# Design review: a nanobody against a Weissella capsid protein

The target is a capsid protein from Weissella.

Target sequence: MNNDNFLEQLQRSLNNNLELPLQVKRTFLTDEPSIALFPVPGGGVTTEYWDGTKDMDYMWQLMVQVNSAEQAATAMWAIYGYLADDELEVNSSDGSYIFNSMQIQQPTLEGEKNGMIVWSISGTAKLTIENTEE

Starting nanobody sequence: QVQLQESGGGLVQAGGSLRLSCAGSGRTSILDVMAWFRQAPGKEREFVSSINFDDGDIVYRDSVKGRFTIARDNAANAVYLQMNSLKPEDTAVYYCAALSYRRQGDYWGQGTQVTVSS

Folding the sequences together gives this model.
Amino acid sequence: MNNDNFLEQLQRSLNNNLELPLQVKRTFLTDEPSIALFPVPGGGVTTEYWDGTKDMDYMWQLMVQVNSAEQAATAMWAIYGYLADDELEVNSSDGSYIFNSMQIQQPTLEGEKNGMIVWSISGTAKLTIENTEE
Amino acid sequence: QVQLQESGGGLVQAGGSLRLSCAGSGRTSILDVMAWFRQAPGKEREFVSSINFDDGDIVYRDSVKGRFTIARDNAANAVYLQMNSLKPEDTAVYYCAALSYRRQGDYWGQGTQVTVSS
Repeated sequence: MNNDNFLEQLQRSLNNNLELPLQVKRTFLTDEPSIALFPVPGGGVTTEYWDGTKDMDYMWQLMVQVNSAEQAATAMWAIYGYLADDELEVNSSDGSYIFNSMQIQQPTLEGEKNGMIVWSISGTAKLTIENTEE
Repeated sequence: QVQLQESGGGLVQAGGSLRLSCAGSGRTSILDVMAWFRQAPGKEREFVSSINFDDGDIVYRDSVKGRFTIARDNAANAVYLQMNSLKPEDTAVYYCAALSYRRQGDYWGQGTQVTVSS
């Protein structure tokens, strides 16, 4: 299953289309101001078709950790608004998947950590992986 | 299925050094980020250091910068944490963690105890 391009494309989509206080990085949340994007468990193949095509869920989480509560909230609600758009596209750059849709939860204020305000948001990308190998 | 196992913990005097190792078994080629976290009794688990295998980015918690070094052992599919100038506040269980973008998840070791006596 070759879907590791999706998270990179999600990162690029956010960084290219939003004015965020920090660039989104695909990594763990640290003790510094950062915006972390990472996969979470629970996804996988949901349907397999006769021709080897598979539908799958890609589950992910994003966290905004910054010093200013206003900046944190502004960034998170911009991210939510962008990702909740019915016309959202996070297309593959290498043909490894077809993007169908994004299911996204409303942001959660996690509170204060390390003197910084933390917001989180989770989503599930609905992808299709075609079996193109002979 | 990747399994992570920490080693190298122990008791050391303040000012001393320890080297922690994290060995992965299974399909470790799918790992994209490896990191160290720590948890002292009664406290939340906190980030210590990370290394991103995609772009080589290395991050340290502020309180350990200049004292700790994370590195990948290219031959062994392992990551280690060299801890110098240890302080009593570094006392914790240290956990190795990893992310896999492809497997959509994270992996955690069982932890190794580091105790720094004053």

All structures and binding outcomes described here are computed predictions, and none has been measured.

## 1. Gly105Met

Gly105Met, in the binder's CDR3, gives a predicted loss in binding. Glycine only grazes target Pro39, and the much longer methionine does no more. Elsewhere, binder Gln104 gains a hydrogen bond to the backbone of target Asp57, while the binder's own Asp57 loses its salt bridge to target Lys25. The added bulk appears to buy no packing, and the starting design remains the running best.

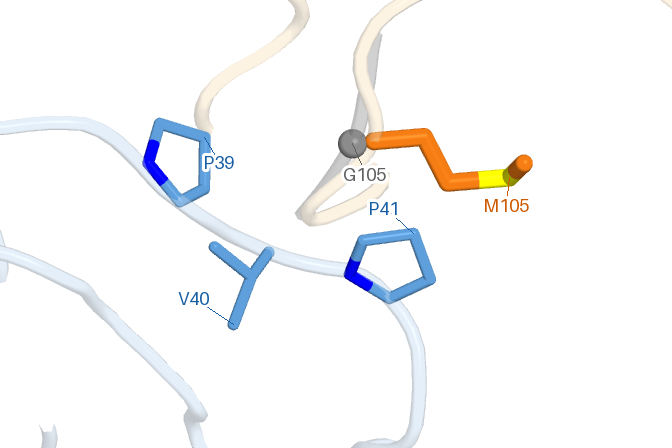
Gly105Met near target Pro39, Val40 and Pro41, with the old side chain in gray, the new one in orange and target residues in blue. These views use one predicted model apiece and draw its polar contacts as dashes; the text follows the consensus of the predictions, so the two can differ.

## 2. Ser100Tyr, Arg102Leu and Gly105Asn

Together, the CDR3 substitutions Ser100Tyr, Arg102Leu and Gly105Asn make a poorer predicted binder. Leu102 packs against target Asn5, where arginine only brushed the N-terminal residues. However, Tyr100 finds no lasting contact, Asn105 merely skims target Pro39 and Pro41, and binder Leu99 loses its packing with target Phe38. That loss may outweigh the new contact, though no single substitution can be blamed. None is kept.

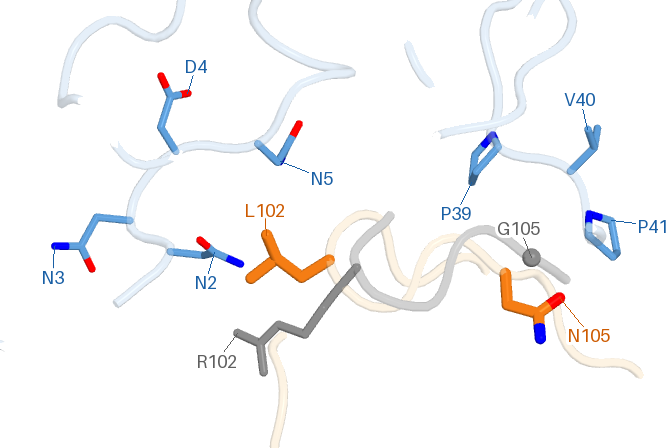
Arg102Leu and Gly105Asn, with target Asn2 to Asn5 and Pro39 to Pro41.

## 3. Asp106Gln

Asp106Gln in CDR3 brings a predicted gain and becomes the running best. Aspartate has no stable contact with the target, whereas glutamine lightly touches target Phe28, Phe38, Pro39 and Val40. Binder Gln104 also gains a hydrogen bond to the backbone of target Asp57. A neutral amide is probably easier to place beside this hydrophobic patch than a carboxylate, which is costly to strip of water.

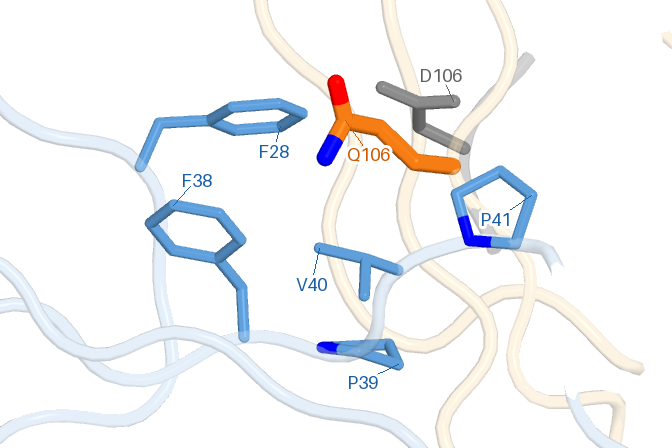
Asp106Gln beside target Phe28, Phe38, Pro39 and Val40.

## 4. Phe53Trp, Gln104Met and Gln106Met

Combining Phe53Trp in CDR2 with Gln104Met and Gln106Met in CDR3 produces a predicted loss. Neither ring at position 53 engages the target, while Met106 packs against target Phe28 and Phe38. Met104 still rests on target Tyr58 but gives up glutamine's hydrogen bonds to the backbone of target Asp57 and Met59. Those bonds plausibly matter more than the added packing, although the effects cannot be separated. The running best is unchanged.

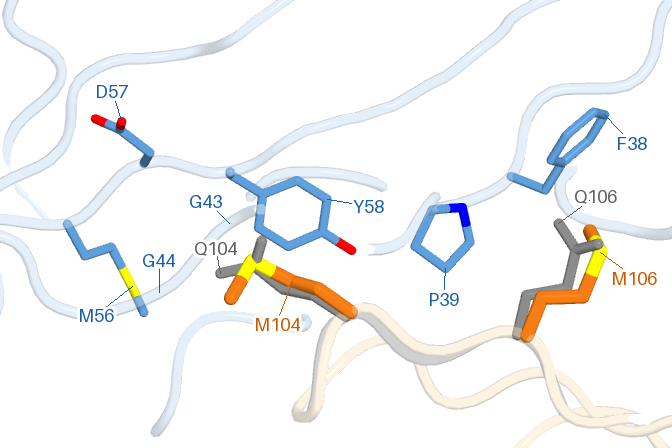
Gln104Met and Gln106Met, with target Phe38, Pro39, Asp57 and Tyr58.

## 5. Ala98Trp

With Ala98Trp in CDR3, the design is a far poorer predicted binder and is dropped. Tryptophan, like alanine, makes only marginal contact with target Phe28, and binder Gln104 loses its hydrogen bonds to the backbone of target Asp57 and Met59. An effect this far along the loop suggests that the large ring distorts CDR3.

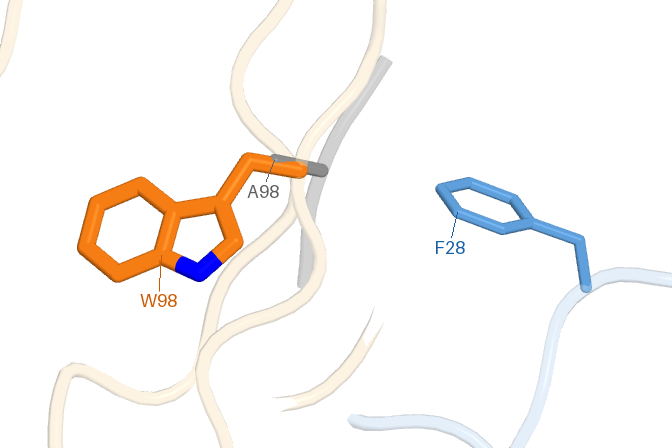
Ala98Trp next to target Phe28.

## 6. Tyr101His

Tyr101His in CDR3 leaves predicted binding about the same. Histidine preserves the packing against target Leu7, Arg26 and Pro39, along with the hydrogen bond from its own backbone to target Tyr58. It also hydrogen bonds to Arg26, whose backbone the tyrosine bonds to. The smaller ring seems to do much the same job, and the running best retains tyrosine.

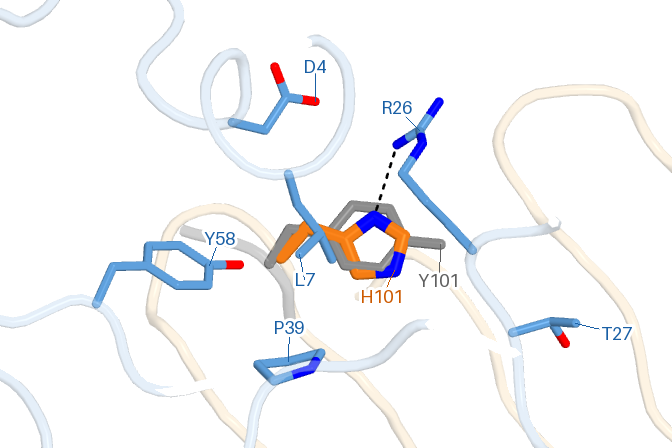
Tyr101His among target Leu7, Arg26, Pro39 and Tyr58.

## 7. Phe53Leu

A predicted loss follows from Phe53Leu in CDR2. Neither side chain makes a steady contact with the target, so the contacts do not explain the result. Phenylalanine may help support the binder's own loops, and it stays in place.

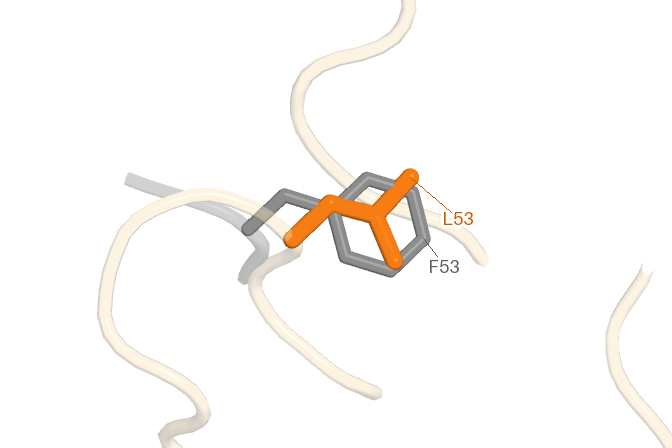
Phe53Leu, with no target residue near enough to be drawn.

## 8. Gln104Phe

Gln104Phe in CDR3 yields a poorer predicted binder. The ring lies against target Met56 as well as Tyr58, but it cannot make glutamine's hydrogen bonds to the backbone of target Asp57 and Met59. In the framework, binder Arg61 also stops packing against target Asp31. This target strand appears to favor a polar partner for its backbone over extra hydrophobic cover, and Gln104 is retained.

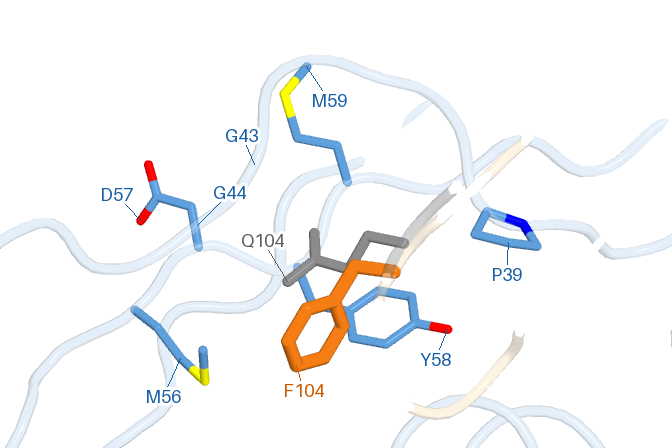
Gln104Phe alongside target Met56, Asp57, Tyr58 and Met59.

## 9. Leu99Met, Ser100Gly and Arg102Ile

Leu99Met, Ser100Gly and Arg102Ile, all in CDR3, add up to a predicted loss and are not carried forward. Met99 reaches target Thr27, Phe28 and Phe38 just as leucine does. Position 100 still grazes target Pro39, and position 102 still brushes the target's N-terminal segment. Such similar contacts leave the loss unexplained, though the greater flexibility of methionine and glycine could contribute.

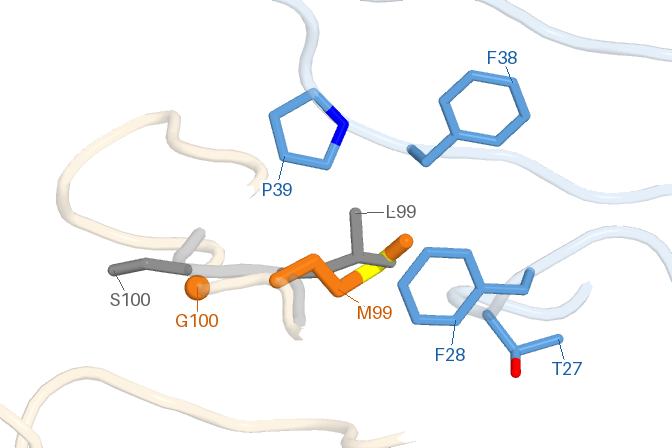
Leu99Met and Ser100Gly, with target Thr27, Phe28, Phe38 and Pro39.

## 10. Leu99Thr

On its own, Leu99Thr causes a large predicted loss. This CDR3 leucine spans target Thr27, Phe28 and Phe38, whereas threonine reaches only Phe28. A shorter, more polar side chain probably leaves the hydrophobic surface between them poorly covered. The running best keeps leucine.

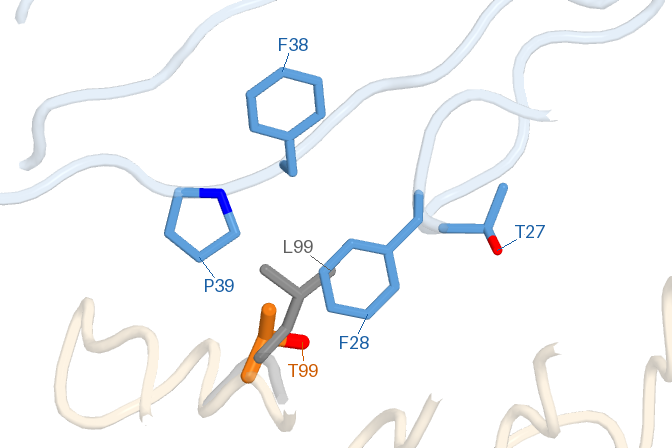
Leu99Thr facing target Thr27, Phe28, Phe38 and Pro39.

## 11. Tyr101Phe

Tyr101Phe makes a better predicted binder, and this CDR3 substitution joins Asp106Gln in the running best. Removing the hydroxyl sacrifices the hydrogen bond to the backbone of target Arg26. The ring still sits against target Leu7, Arg26 and Pro39, and the residue's backbone still bonds to target Tyr58. Since histidine also bonds to Arg26 yet only matches tyrosine, a polar group here may not repay the cost of burying it.

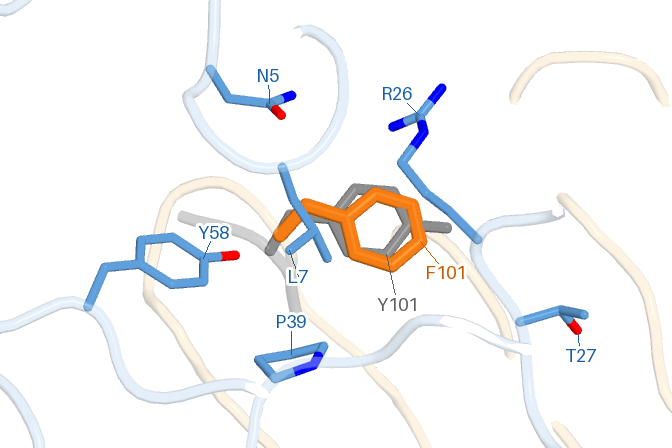
Tyr101Phe amid target Leu7, Arg26, Pro39 and Tyr58.

## 12. Leu99Lys, Ser100Lys and Gln104Leu

The CDR3 combination of Leu99Lys, Ser100Lys and Gln104Leu leads to a large predicted loss and is discarded. The design cannot be placed reliably on the target, so its new contacts are unknown. In the running best, Leu99 covers target Thr27, Phe28, Phe38 and Pro39, Ser100 skims Pro39, and Gln104 bonds to the backbone of target Asp57. Bringing charge to a hydrophobic patch and removing that amide could both hurt, but neither effect is isolated.

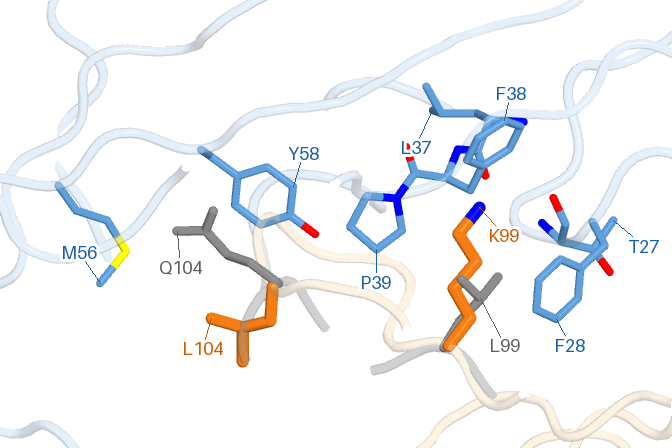
Gln104Leu and Leu99Lys laid onto the earlier design's pose, near target Phe28, Phe38, Met56 and Tyr58.

## 13. Leu99Val

Leu99Val in CDR3 results in a much poorer predicted binder. Valine holds on to target Phe28 but loses Thr27, Phe38 and Pro39, and a salt bridge gained between binder Asp54 and target Arg26 does not compensate. Valine is nonpolar yet fares much like threonine, which points to reach and shape as the likely problem: both are shorter than leucine and branch next to the backbone. Leu99 stays.

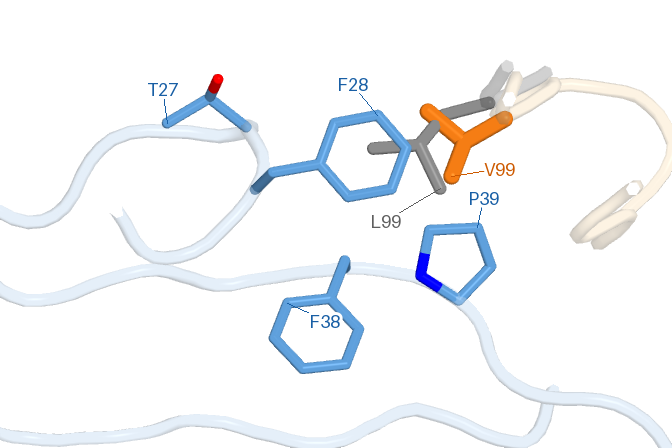
Leu99Val opposite target Thr27, Phe28, Phe38 and Pro39.

## 14. Ala35Asn, Ser50Asn and Gly105Ala

Ala35Asn in CDR1, Ser50Asn in CDR2 and Gly105Ala in CDR3 together incur a large predicted loss. Asn35 still meets target Phe28, Asn50 trades a light touch on target Thr27 for packing against Thr30, and Ala105 only grazes target Pro39. Binder Val33, however, loses its packing with Phe28. In the framework, the backbone hydrogen bond from Asp62 to target Asp31 disappears, as does the salt bridge from Lys65 to target Glu32. Larger polar side chains may push the binder off this target loop, although the individual effects are unresolved. None is kept.

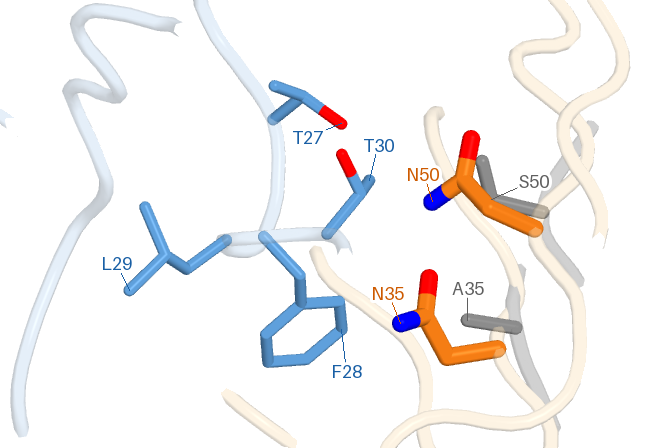
Ala35Asn and Ser50Asn along target Thr27, Phe28, Leu29 and Thr30.

## 15. Asn52Asp, Asp57Glu and Arg103Ala

Asn52Asp and Asp57Glu in the binder's CDR2, with Arg103Ala in CDR3, deliver a predicted gain, and all three enter the running best. Glu57 maintains the salt bridge to target Lys25, Asp52 loses asparagine's faint contact with target Arg26, and position 103 has no steady contact before or after. The contacts do not account for the gain. A more negative binder might suit target Lys25 and Arg26 at longer range, but no one substitution can be credited.

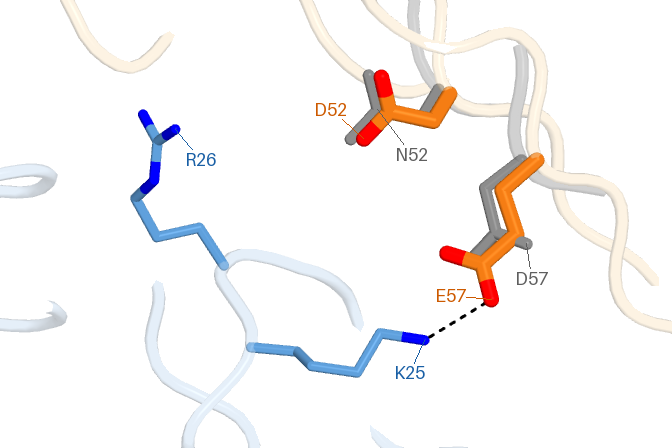
Binder Asp57Glu and Asn52Asp, with target Lys25 and Arg26.

## 16. Glu57Trp

After Glu57Trp in CDR2, predicted binding is essentially unchanged. Tryptophan replaces the salt bridge to target Lys25 with a glancing contact, while binder Val59 gains packing against target Thr30. These changes may offset each other, or the salt bridge may contribute little. The running best keeps glutamate.

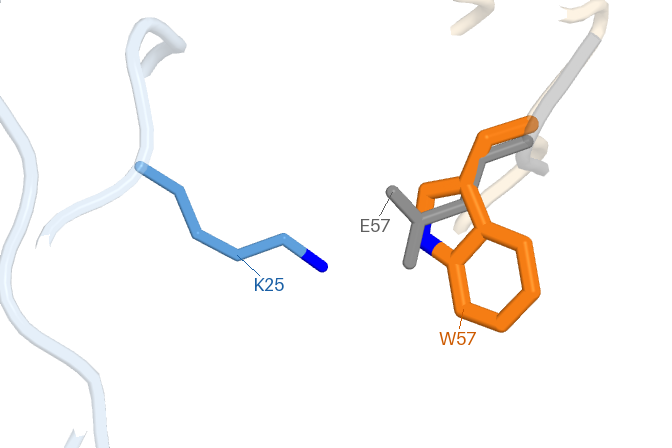
Glu57Trp near target Lys25.

## The best design

Design 15 is the best overall, carrying Asn52Asp, Asp57Glu, Tyr101Phe, Arg103Ala and Asp106Gln. It is a far better predicted binder than the starting nanobody, and its interface is modelled with confidence.

Final nanobody sequence: QVQLQESGGGLVQAGGSLRLSCAGSGRTSILDVMAWFRQAPGKEREFVSSIDFDDGEIVYRDSVKGRFTIARDNAANAVYLQMNSLKPEDTAVYYCAALSFRAQGQYWGQGTQVTVSS

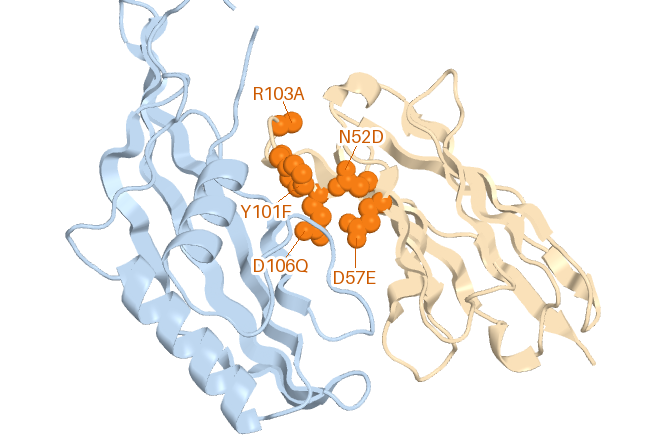
The whole final complex, with the target in pale blue, the binder in pale orange and the side chains that differ from the start as orange spheres.

## What this target wants from a binder

The predictions favor close hydrophobic cover of target Phe28, Phe38 and Pro39. Binder Val33, Ala35, Phe37 and Ala97 gather around Phe28, and Leu99 extends across the patch. Position 99 appears to need leucine's reach, since valine and threonine each bring a large predicted loss. At binder position 101, a nonpolar aromatic ring does best against target Leu7, Arg26 and Pro39.

Beside the patch, the predictions favor neutral side chains that can hydrogen bond to the target's backbone. In the final model, binder Gln104 bonds to target Asp57 while resting on Tyr58, and binder Gln106 bonds to target Pro39. Further out, binder Phe47, Arg61 and Asp62 hold the target loop at Thr30 and Asp31. Binder Asp52, Glu57 and Ala103 are favored as a set, though the salt bridge to target Lys25 seems replaceable.

On the binder, the predictions argue against shortening Leu99, making position 104 hydrophobic, restoring aspartate at 106, or adding bulk at Ala98 or Gly105. They also favor phenylalanine over leucine at 53, so a residue that makes no target contact is not necessarily free to change.